# Mutating an antibody against a DMP19-family protein

The target is the DNA mimic protein DMP19 C-terminal domain-containing protein from Paenibacillus, and the binder is an antibody Fv with a heavy chain (H:) and a light chain (L:), each numbered sequentially.

Target sequence: MDKETVWQSIWQKVENDGQSSLNKYERIWLNVDGLIGDVNGGGLISFFYNHGADNYKETIEDLETIGAESAITLVNNIGSMFPDGVPPVNIEERNEIIDSWEHDELNEFFENLDEQFYAIMDDLENKLEPVIAEAIKLADE

Starting antibody: VH: QVQLVESGPGRVKPSQTLSLTCTVSGDSVSTSKYQWNWIRQPAGKELEWIGRIFRKGFTKYNPSLKSRVTISVDRSKNEFSLTLNSVTAADTAVYFCGRNNDDNYIEYWGQGTLVTVSS VL: AIQMTQSPSTLSASVGDRVTITCRASQDVRKLLAWYQQKPGKAPKLLIYDASSLQSGVPTRFSGSGSGTEFTLTISSLQPDDFASYYCQQVFRSGTFGRGTKVEIK

Predicted starting complex, target first:
């Protein structure tokens, strides 16, 4: 199967049965690609506003699995700002907390983190490529 | 169904502040997952992205304009605004507001409003 | 900052011609590139997103290709409505536009 067909099947599994229905490689692909997409779209803060951070714990685990330590550090700079040191799973609760922050004071800090993430983006995508290849290989089996 | 309309003065004197408002219908500016952009185009020249605002206050600005630019949201009017300080003749342009989503493509544009900076 | 180099700056063509416009990024922008059409006095209109995906309502004679640093917009058979300026935009990070290509009547 080609990459796009496998990607569509991953989303179908999540829609039908949730993220727990995915194999290891499918989950890493979904969560890490989602993080990359959020950062490209609206910076690191978008990951926390969006459904990506519903799976924050799993995303950190998946980054660890592919050895993406720099990405973990950058994501955790924001994740640790939440009251319990980790963002709530519930998106409405999470958004309410972020909306309470002093946005004027934080904009430059977040912009700096985004620039650091951009600098490691190529390496992160390189670490993701073998995972994508394995997910495609297993879908053919 | 989403519509954006720019409004503001057509002329601003040098060294003064340019202020524009984009009125949005068919979507909510302050609670939307979308990003609200300002773009400008001097006559016969390329489009220049000015900046954008996300949700209630997360902004990103073109580095060349960052020291002079502010983008903000008015929740009660469903509007977002551009303020550009210390204008010169080089700031004469058609100014557009625009909305992009997760993919950062500006899908909806206002009609544009000409702002002339002159004595 | 990512610079976008667009060529040609002006292109003269006749109705029915195949038209090709090129956009080159100063660094790899993946497939995160858009093409816009702009007519005088009007706002730009999104044609192509993700390098090759056709926006809803855009005629199928428009197509896009490329990835990384080199991208192409093709109009397979130019129509009278297609005489306009065309802009590429990278959306990888900061949203830089190309300088545009004006497609004129030959």
């Amino acid at each position: 199967m080609d990459k796009e067909t496998v990607w569509q099947s991953i989303w179908q599994k999540v829609e039908n049965d949730g993220q727990s229905s995915l194999n290891k490689y499918e989950r890493i692909w979904l969560n890490v690609d989602g993080l990359i997409g959020d950062v490209n779209g609206g910076g690191l803060i978008s990951f926390f506003y969006n459904h990506g951070a519903d799976n924050y714990k799993e995303t950190i685990e998946d980054l660890e699995t592919i050895g993406a330590e720099s990405a973990i550090t950058l994501v955790n700079n924001i994740g640790s700002m939440f009251p319990d040191g980790v963002p709530p799973v519930n998106i409405e609760e999470r958004n309410e907390i972020i909306d309470s922050w002093e946005h004027d004071e934080l904009n430059e800090f977040f912009e700096n983190l985004d620039e650091q993430f951009y600098a490691i983006m190529d390496d992160l995508e390189n670490k993701l490529e073998p995972v994508i290849a394995e997910a495609i290989k297993l879908a053919d089996e | 169904q989403v519509q954006l309309v720019e409004s503001g003065p057509g002329r601003v004197k040098p060294s003064q502040t340019l202020s524009l408002t984009c009125t949005v219908s068919g979507d909510s500016v302050s609670t939307s997952k979308y990003q609200w952009n300002w773009i400008r185009q001097p006559a016969g020249k390329e489009l220049e992205w000015i900046g954008r605002i996300f949700r209630k206050g997360f902004t990103k600005y073109n580095p060349s304009l960052k020291s002079r630019v502010t983008i903000s949201v008015d929740r009660s009017k469903n509007e977002f605004s551009l303020t550009l300080n210390s204008v010169t003749a080089a700031d004469t342009a058609v100014y557009f507001c625009g909305r992009n989503n997760d993919d950062n493509y500006i899908e909806y544009w206002g009609q544009g409003t000409l702002v002339t900076v002159s004595s | 900052a990512i610079q976008m180099t667009q060529s040609p700056s002006t292109l003269s063509a006749s109705v029915g011609d195949r038209v090709t416009i090129t956009c080159r990024a100063s660094q790899d922008v993946r497939k995160l590139l858009a093409w816009y059409q702009q007519k005088p006095g009007k706002a730009p209109k999104l044609l192509i997103y993700d390098a090759s995906s056709l926006q809803s309502g855009v005629p199928t004679r428009f197509s896009g290709s490329g990835s990384g640093t080199e991208f192409t917009l093709t109009i397979s058979s130019l129509q009278p409505d297609d005489f306009a300026s065309y802009y590429c935009q990278q959306v990888f990070r900061s949203g830089t536009f190309g300088r545009g290509t004006k497609v004129e009547i030959k």

Every structure and every outcome below was computed by a structure prediction model, and none has been confirmed by experiment.

1. The first mutant was L:R93Q + L:S94K, two neighbors in the third light-chain loop. The calculation placed it about level with the starting antibody, which remained the working design. L:R93 had hydrogen-bonded to the backbone of the target's Y118 and rested against that residue; L:Q93 kept only the second contact. L:S94 had no steady partner, whereas L:K94 formed salt bridges with target E111 and E115. Elsewhere, H:K60 lost its hydrogen bond to Y118, and H:N104 lost one to the backbone of G41. The new charge pairing may simply have been offset by these losses.

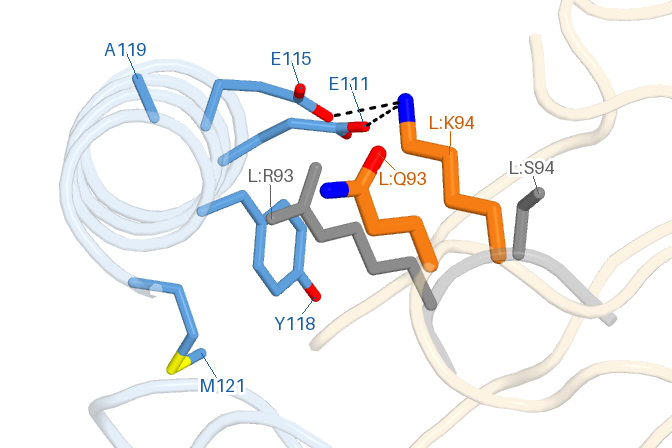
The mutations L:R93Q and L:S94K in orange over the old side chains in gray, with target residues E111, E115, Y118, A119 and M121 in blue. Here and below, any dashes link polar atoms that lie close in one sampled model; the text follows the consensus of the predictions, so the two can differ.

2. Next came H:R52L + H:R55Q + H:N104Y + L:F92N, spread over the second and third heavy-chain loops and the third light-chain loop. Predicted affinity was essentially unchanged, and the working design stayed as it was. H:R52 had hydrogen-bonded to the backbone of target G42, and H:L52 found no replacement. H:Q55 kept the contact with Y49 and added a hydrogen bond to D99. H:Y104 exchanged hydrogen bonds to the backbones of N40 and G41 for others to D38, S46 and N50, with broader contact around G41 and G42. L:N92 stayed against N40 and hydrogen-bonded to it. Gains and losses probably canceled, though four simultaneous mutations hide what each one did.

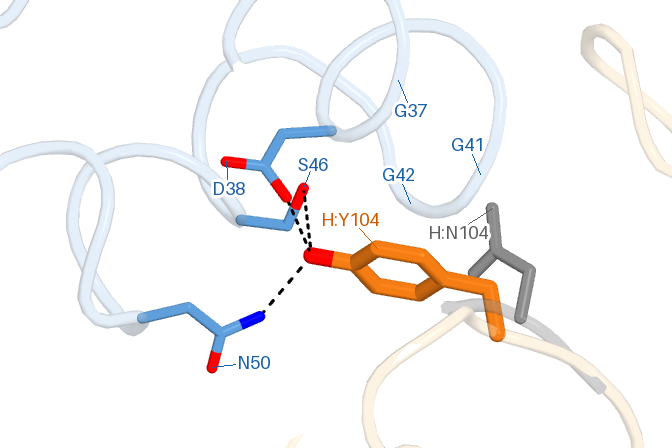
The mutation H:N104Y, with the old binder laid onto the new pose, near target residues G37, D38, G41, G42, S46 and N50.

3. The mutant H:K56F + L:S94K paired a change in the second heavy-chain loop with one in the third light-chain loop. It ranked far lower than the working design, so neither mutation was kept. H:K56 had lain against target D99 and formed a salt bridge with it. H:F56 still touched D99, reached Y49 and made a backbone hydrogen bond to H103, but an aromatic ring cannot replace the salt bridge. L:K94 again paired with E111 and E115. H:G57 lost its backbone hydrogen bond to N107, and H:K60 lost its bond to Y118. These contacts do not readily explain so large a drop.

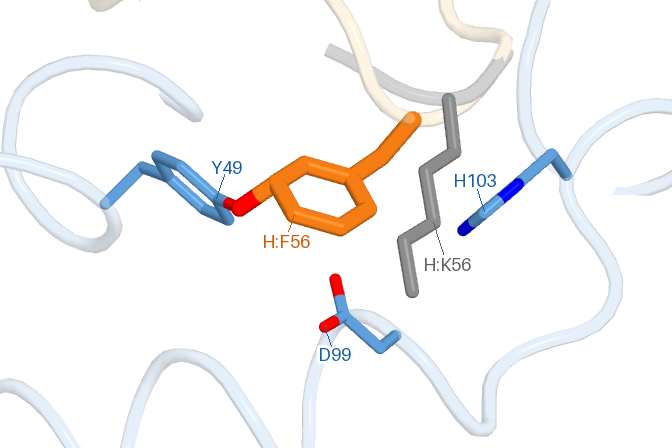
The mutation H:K56F near target residues Y49, D99 and H103.

4. Then H:F54V + H:R55K + H:T59I + L:R30H altered three positions in the second heavy-chain loop and one in the first light-chain loop. The predicted effect was strongly negative, and the working design was unchanged. Beforehand, H:F54 sat against target I45, S46 and Y49, H:R55 leaned on Y49, and H:T59 made a backbone hydrogen bond to N107. L:R30 formed salt bridges with D122 and E125. The model could not place the mutant reliably, so its new contacts cannot be read. Valine offers less surface than phenylalanine, which may have contributed, but the four mutations cannot be separated.

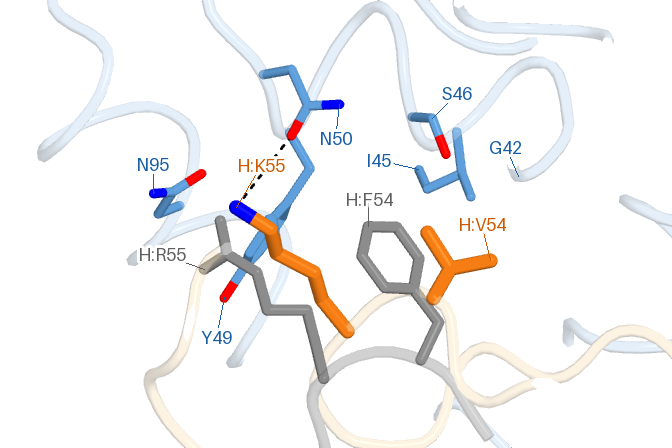
The mutations H:F54V and H:R55K near target residues G42, I45, S46, Y49, N50 and N95.

5. The mutant H:F58Y + L:R30L touched the second heavy-chain loop and the first light-chain loop. It was strongly disfavored by the calculation and was not carried forward. H:F58 had been surrounded by target I45, Y49, I98, H103 and F110, a largely greasy and aromatic setting. Tyrosine keeps the ring but adds a polar hydroxyl. Leucine at L:30 cannot form the salt bridges that arginine made with D122 and E125. Either change could plausibly hurt, but the model gave no dependable pose to show which mattered.

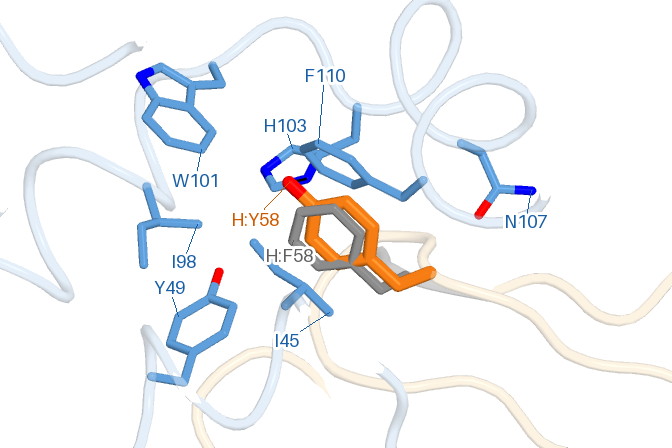
The mutation H:F58Y near target residues I45, Y49, I98, W101, H103, N107 and F110.

6. With H:G57D + L:V29I, one mutation fell in the second heavy-chain loop and the other in the first light-chain loop. Predicted affinity was lower, and the working design stood. H:D57 kept the backbone hydrogen bond to target N107 that H:G57 had made, and it gained contact and a hydrogen bond with H103. It also brought a negative charge close to the target's D104, a likely source of repulsion. H:N104 lost its hydrogen bonds to the backbones of N40 and G41. Position L:29 had no steady target contact before or after.

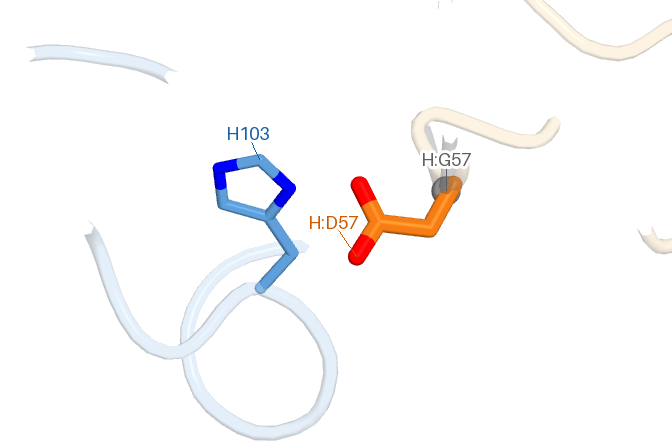
The mutation H:G57D near target residue H103.

7. H:N104Q + L:R30S combined the third heavy-chain loop with the first light-chain loop. The mutant ranked lower, and both mutations were dropped. H:N104 had hydrogen-bonded to the backbones of target N40 and G41; H:Q104, with the same amide group on a longer chain, kept only its contact with G41. L:S30 made no steady contact where L:R30 had paired with D122 and E125. Losing that charge pairing probably cost something, but the share due to each mutation is unknown.

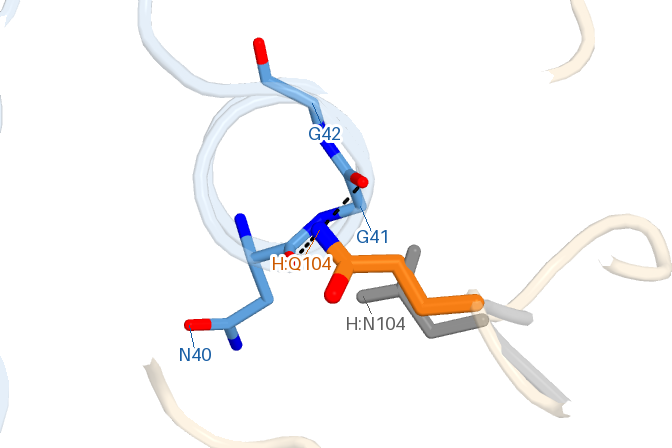
The mutation H:N104Q near target residues N40, G41 and G42.

8. The mutant H:K56F + H:K60R + L:V29I changed two residues in the second heavy-chain loop and one in the first light-chain loop. It ranked far higher, and all three mutations entered the working design. The whole pose shifted. H:F56 now lay among target Y49, N95, I98, D99 and H103, and kept a backbone hydrogen bond to H103. H:R60 held the salt bridge to D114 that H:K60 had made, touched E111 and hydrogen-bonded to N107, giving up the bond to Y118. L:I29 still had no steady contact. The wider aromatic contact probably helped, but H:K56F had done badly in other company, so its value seems to depend on its surroundings.

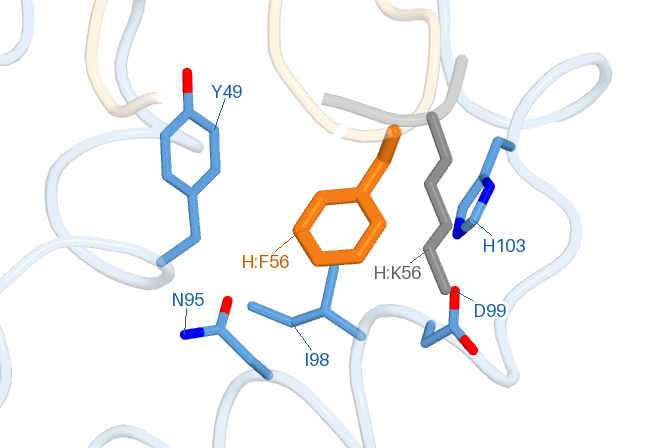
The mutation H:K56F near target residues Y49, N95, I98, D99 and H103.

9. L:V91G + L:R93Q + L:S94K + L:G95S rebuilt much of the third light-chain loop. This mutant was favored by the calculation and became the working design. L:Q93 hydrogen-bonded to the backbone of target V39 and to D114 while staying against Y118. L:K94 formed salt bridges with E111 and E115. L:V91 had made only marginal contact with N40, L:G91 made none, and position 95 had no steady contact either way. The lysine's charge suits this acidic patch, but the same L:93 and L:94 pair had been neutral in the starting antibody, so the background or the other two mutations may matter.

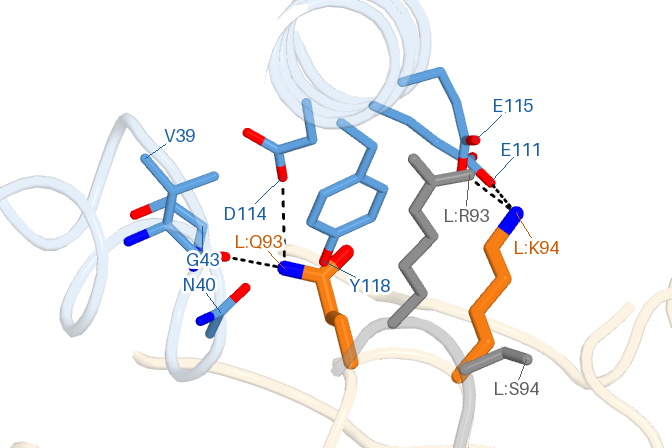
The mutations L:R93Q and L:S94K near target residues V39, N40, G43, E111, D114, E115 and Y118.

10. In H:F56G + L:Q93R, one mutation lay in the second heavy-chain loop and the other in the third light-chain loop. The mutant was expected to hurt binding, and the working design was retained. H:G56 made backbone hydrogen bonds to target Y49 and H103 but lost the ring's contacts with Y49, N95, I98, D99 and H103. L:R93 stayed near Y118 but gave up the hydrogen bonds to D114 and the V39 backbone. H:S32 gained contact with Y49, apparently too little to compensate for the lost aromatic surface.

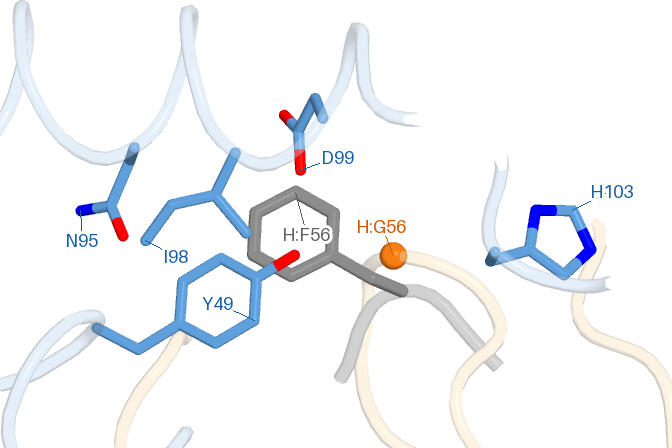
The mutation H:F56G near target residues Y49, N95, I98, D99 and H103.

11. The mutant H:F58I + L:R30F + L:Q93R spanned the second heavy-chain loop and the first and third light-chain loops. Its predicted affinity was far lower, and nothing was carried forward. H:F58 had been in contact with target I45, H103, N107 and F110, L:R30 had paired with E125, and L:Q93 had bonded to D114 and the V39 backbone. The mutant's pose was too uncertain to show what replaced them. Isoleucine is greasy but not aromatic, and phenylalanine at L:30 carries no charge; either may have counted against the mutant.

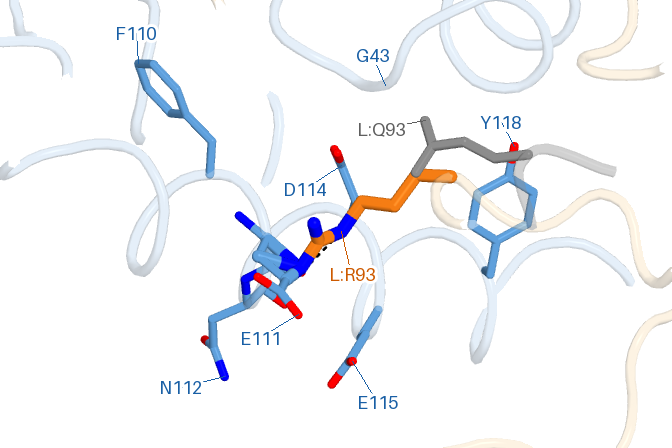
The mutation L:Q93R near target residues G43, F110, E111, N112, D114, E115 and Y118.

12. H:F56K + H:F58R put two positive charges into the second heavy-chain loop. The predicted effect was negative and large, and the working design did not change. H:F56 had touched target Y49, N95, I98, D99 and H103, while H:F58 had touched I45, H103, N107 and F110. No trustworthy placement emerged for the mutant. Losing two aromatic rings from a partly greasy surface is a reasonable suspect, even against an acidic target, though the mutations were not tested separately here.

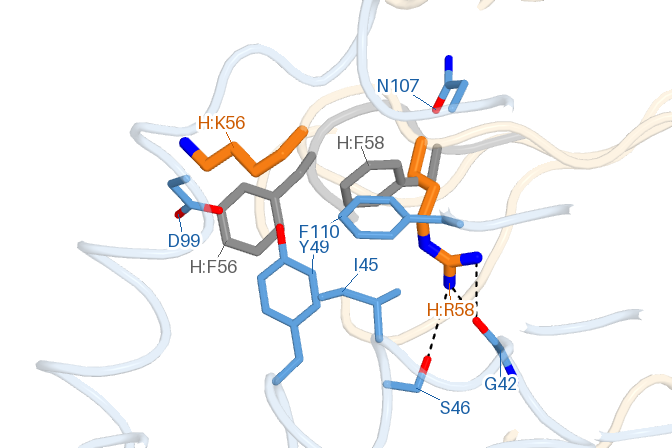
The mutations H:F58R and H:F56K near target residues G42, I45, S46, Y49, D99, N107 and F110.

13. The mutant H:S32R + H:K33N altered two adjacent residues in the first heavy-chain loop. It ranked higher, and both mutations joined the working design. H:S32 had no steady partner, while H:R32 lay against target Y49 and I91 and hydrogen-bonded to N50. H:N33, like H:K33 before it, was only marginally in contact with N50. H:R55 also gained a hydrogen bond to N95, while H:F54 lost contact with G42 and L:Q93 with Y118. The longer, polar arginine probably helped by reaching a surface that serine had not.

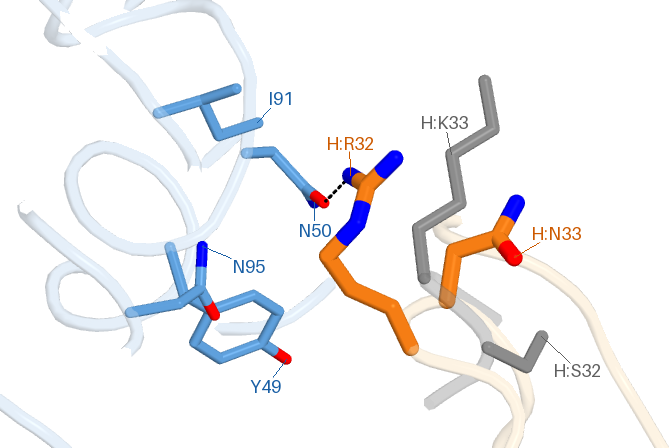
The mutations H:S32R and H:K33N near target residues Y49, N50, I91 and N95.

14. H:R55Y + L:Q27Y joined the second heavy-chain loop to the first light-chain loop. The calculation disfavored the mutant, and the working design held. H:R55 had rested on target Y49 and hydrogen-bonded to N95; H:Y55 gave up both and hydrogen-bonded to D99. L:Y27 gained a hydrogen bond to D122, where L:Q27 had no steady contact. H:F56 also lost its contact with N95. The new bonds apparently did not make up for the arginine's lost contacts.

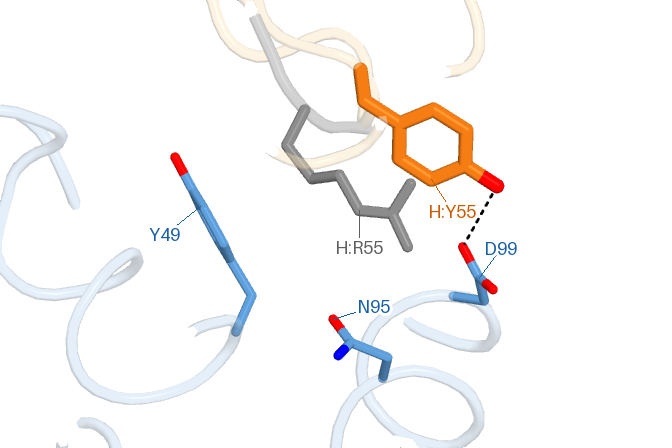
The mutation H:R55Y near target residues Y49, N95 and D99.

15. The mutant H:D103Y + L:L32W + L:F92P changed the third heavy-chain loop and the first and third light-chain loops. It ranked far lower, and none of its mutations was kept. L:F92 had lain against target N40 and Y118, but L:P92 was left with a marginal contact to N40. L:W32 still covered N40, as L:L32 had, and H:Y103 made no steady contact. Hydrogen bonds from H:R32 to N50, H:R55 to N95 and L:Q93 to the V39 backbone also disappeared. Losing the aromatic ring at L:92 may be part of the cause, but the three mutations cannot be told apart.

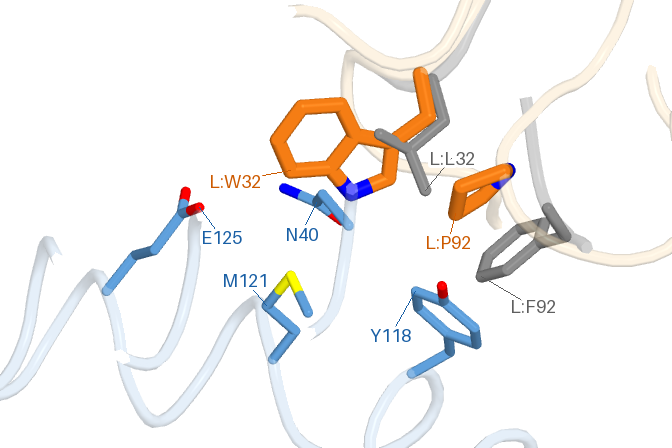
The mutations L:L32W and L:F92P, with the old binder laid onto the new pose, near target residues N40, Y118, M121 and E125.

The best design overall was the mutant from trial 13. It carries H:S32R + H:K33N + H:K56F + H:K60R and L:V29I + L:V91G + L:R93Q + L:S94K + L:G95S, and it ranked far above the starting antibody, with a confidently predicted interface.

Final antibody: VH: QVQLVESGPGRVKPSQTLSLTCTVSGDSVSTRNYQWNWIRQPAGKELEWIGRIFRFGFTRYNPSLKSRVTISVDRSKNEFSLTLNSVTAADTAVYFCGRNNDDNYIEYWGQGTLVTVSS VL: AIQMTQSPSTLSASVGDRVTITCRASQDIRKLLAWYQQKPGKAPKLLIYDASSLQSGVPTRFSGSGSGTEFTLTISSLQPDDFASYYCQQGFQKSTFGRGTKVEIK

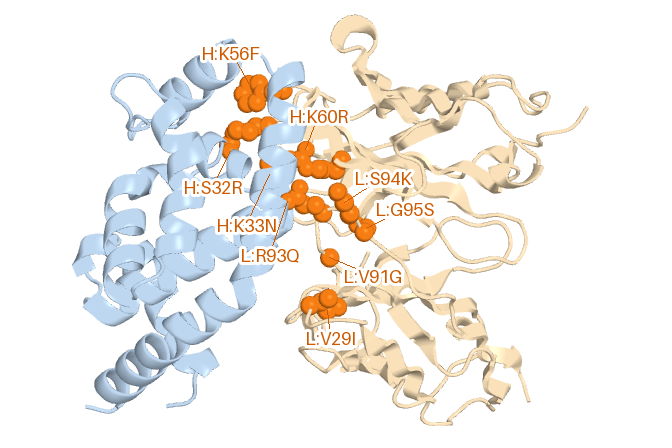
The whole final complex, with the target in pale blue, the binder in pale orange and the side chains that differ from the start as orange spheres.

## What this target wants from a binder

The predictions favor aromatic side chains in the second heavy-chain loop, set among positive charges that meet the target's acidic helices. Phenylalanine at H:58 was never improved upon: tyrosine, isoleucine and arginine all came in mutants that ranked far lower, though always with other changes. Phenylalanine at H:56 looks useful beside arginine at H:60, but it ranked poorly in an earlier background, so the two are best considered together.

Positive charge seems to suit L:30, near D122 and E125, since every mutant that replaced this arginine ranked lower, again in company. Lysine at L:94 can pair with E111 and E115, but its benefit varied with background. Arginine at H:32 and H:55 is favored for reaching Y49 and its neighbors, while asparagine at H:104 suits the exposed backbone of N40 and G41. Glutamine at L:93 appears to work in the final setting.

The predictions advise against adding negative charge near D104, removing the aromatic ring at H:56 from the improved design, or giving up the arginine at L:30. Most mutations were tried in groups, so these remain leads for single-mutation tests.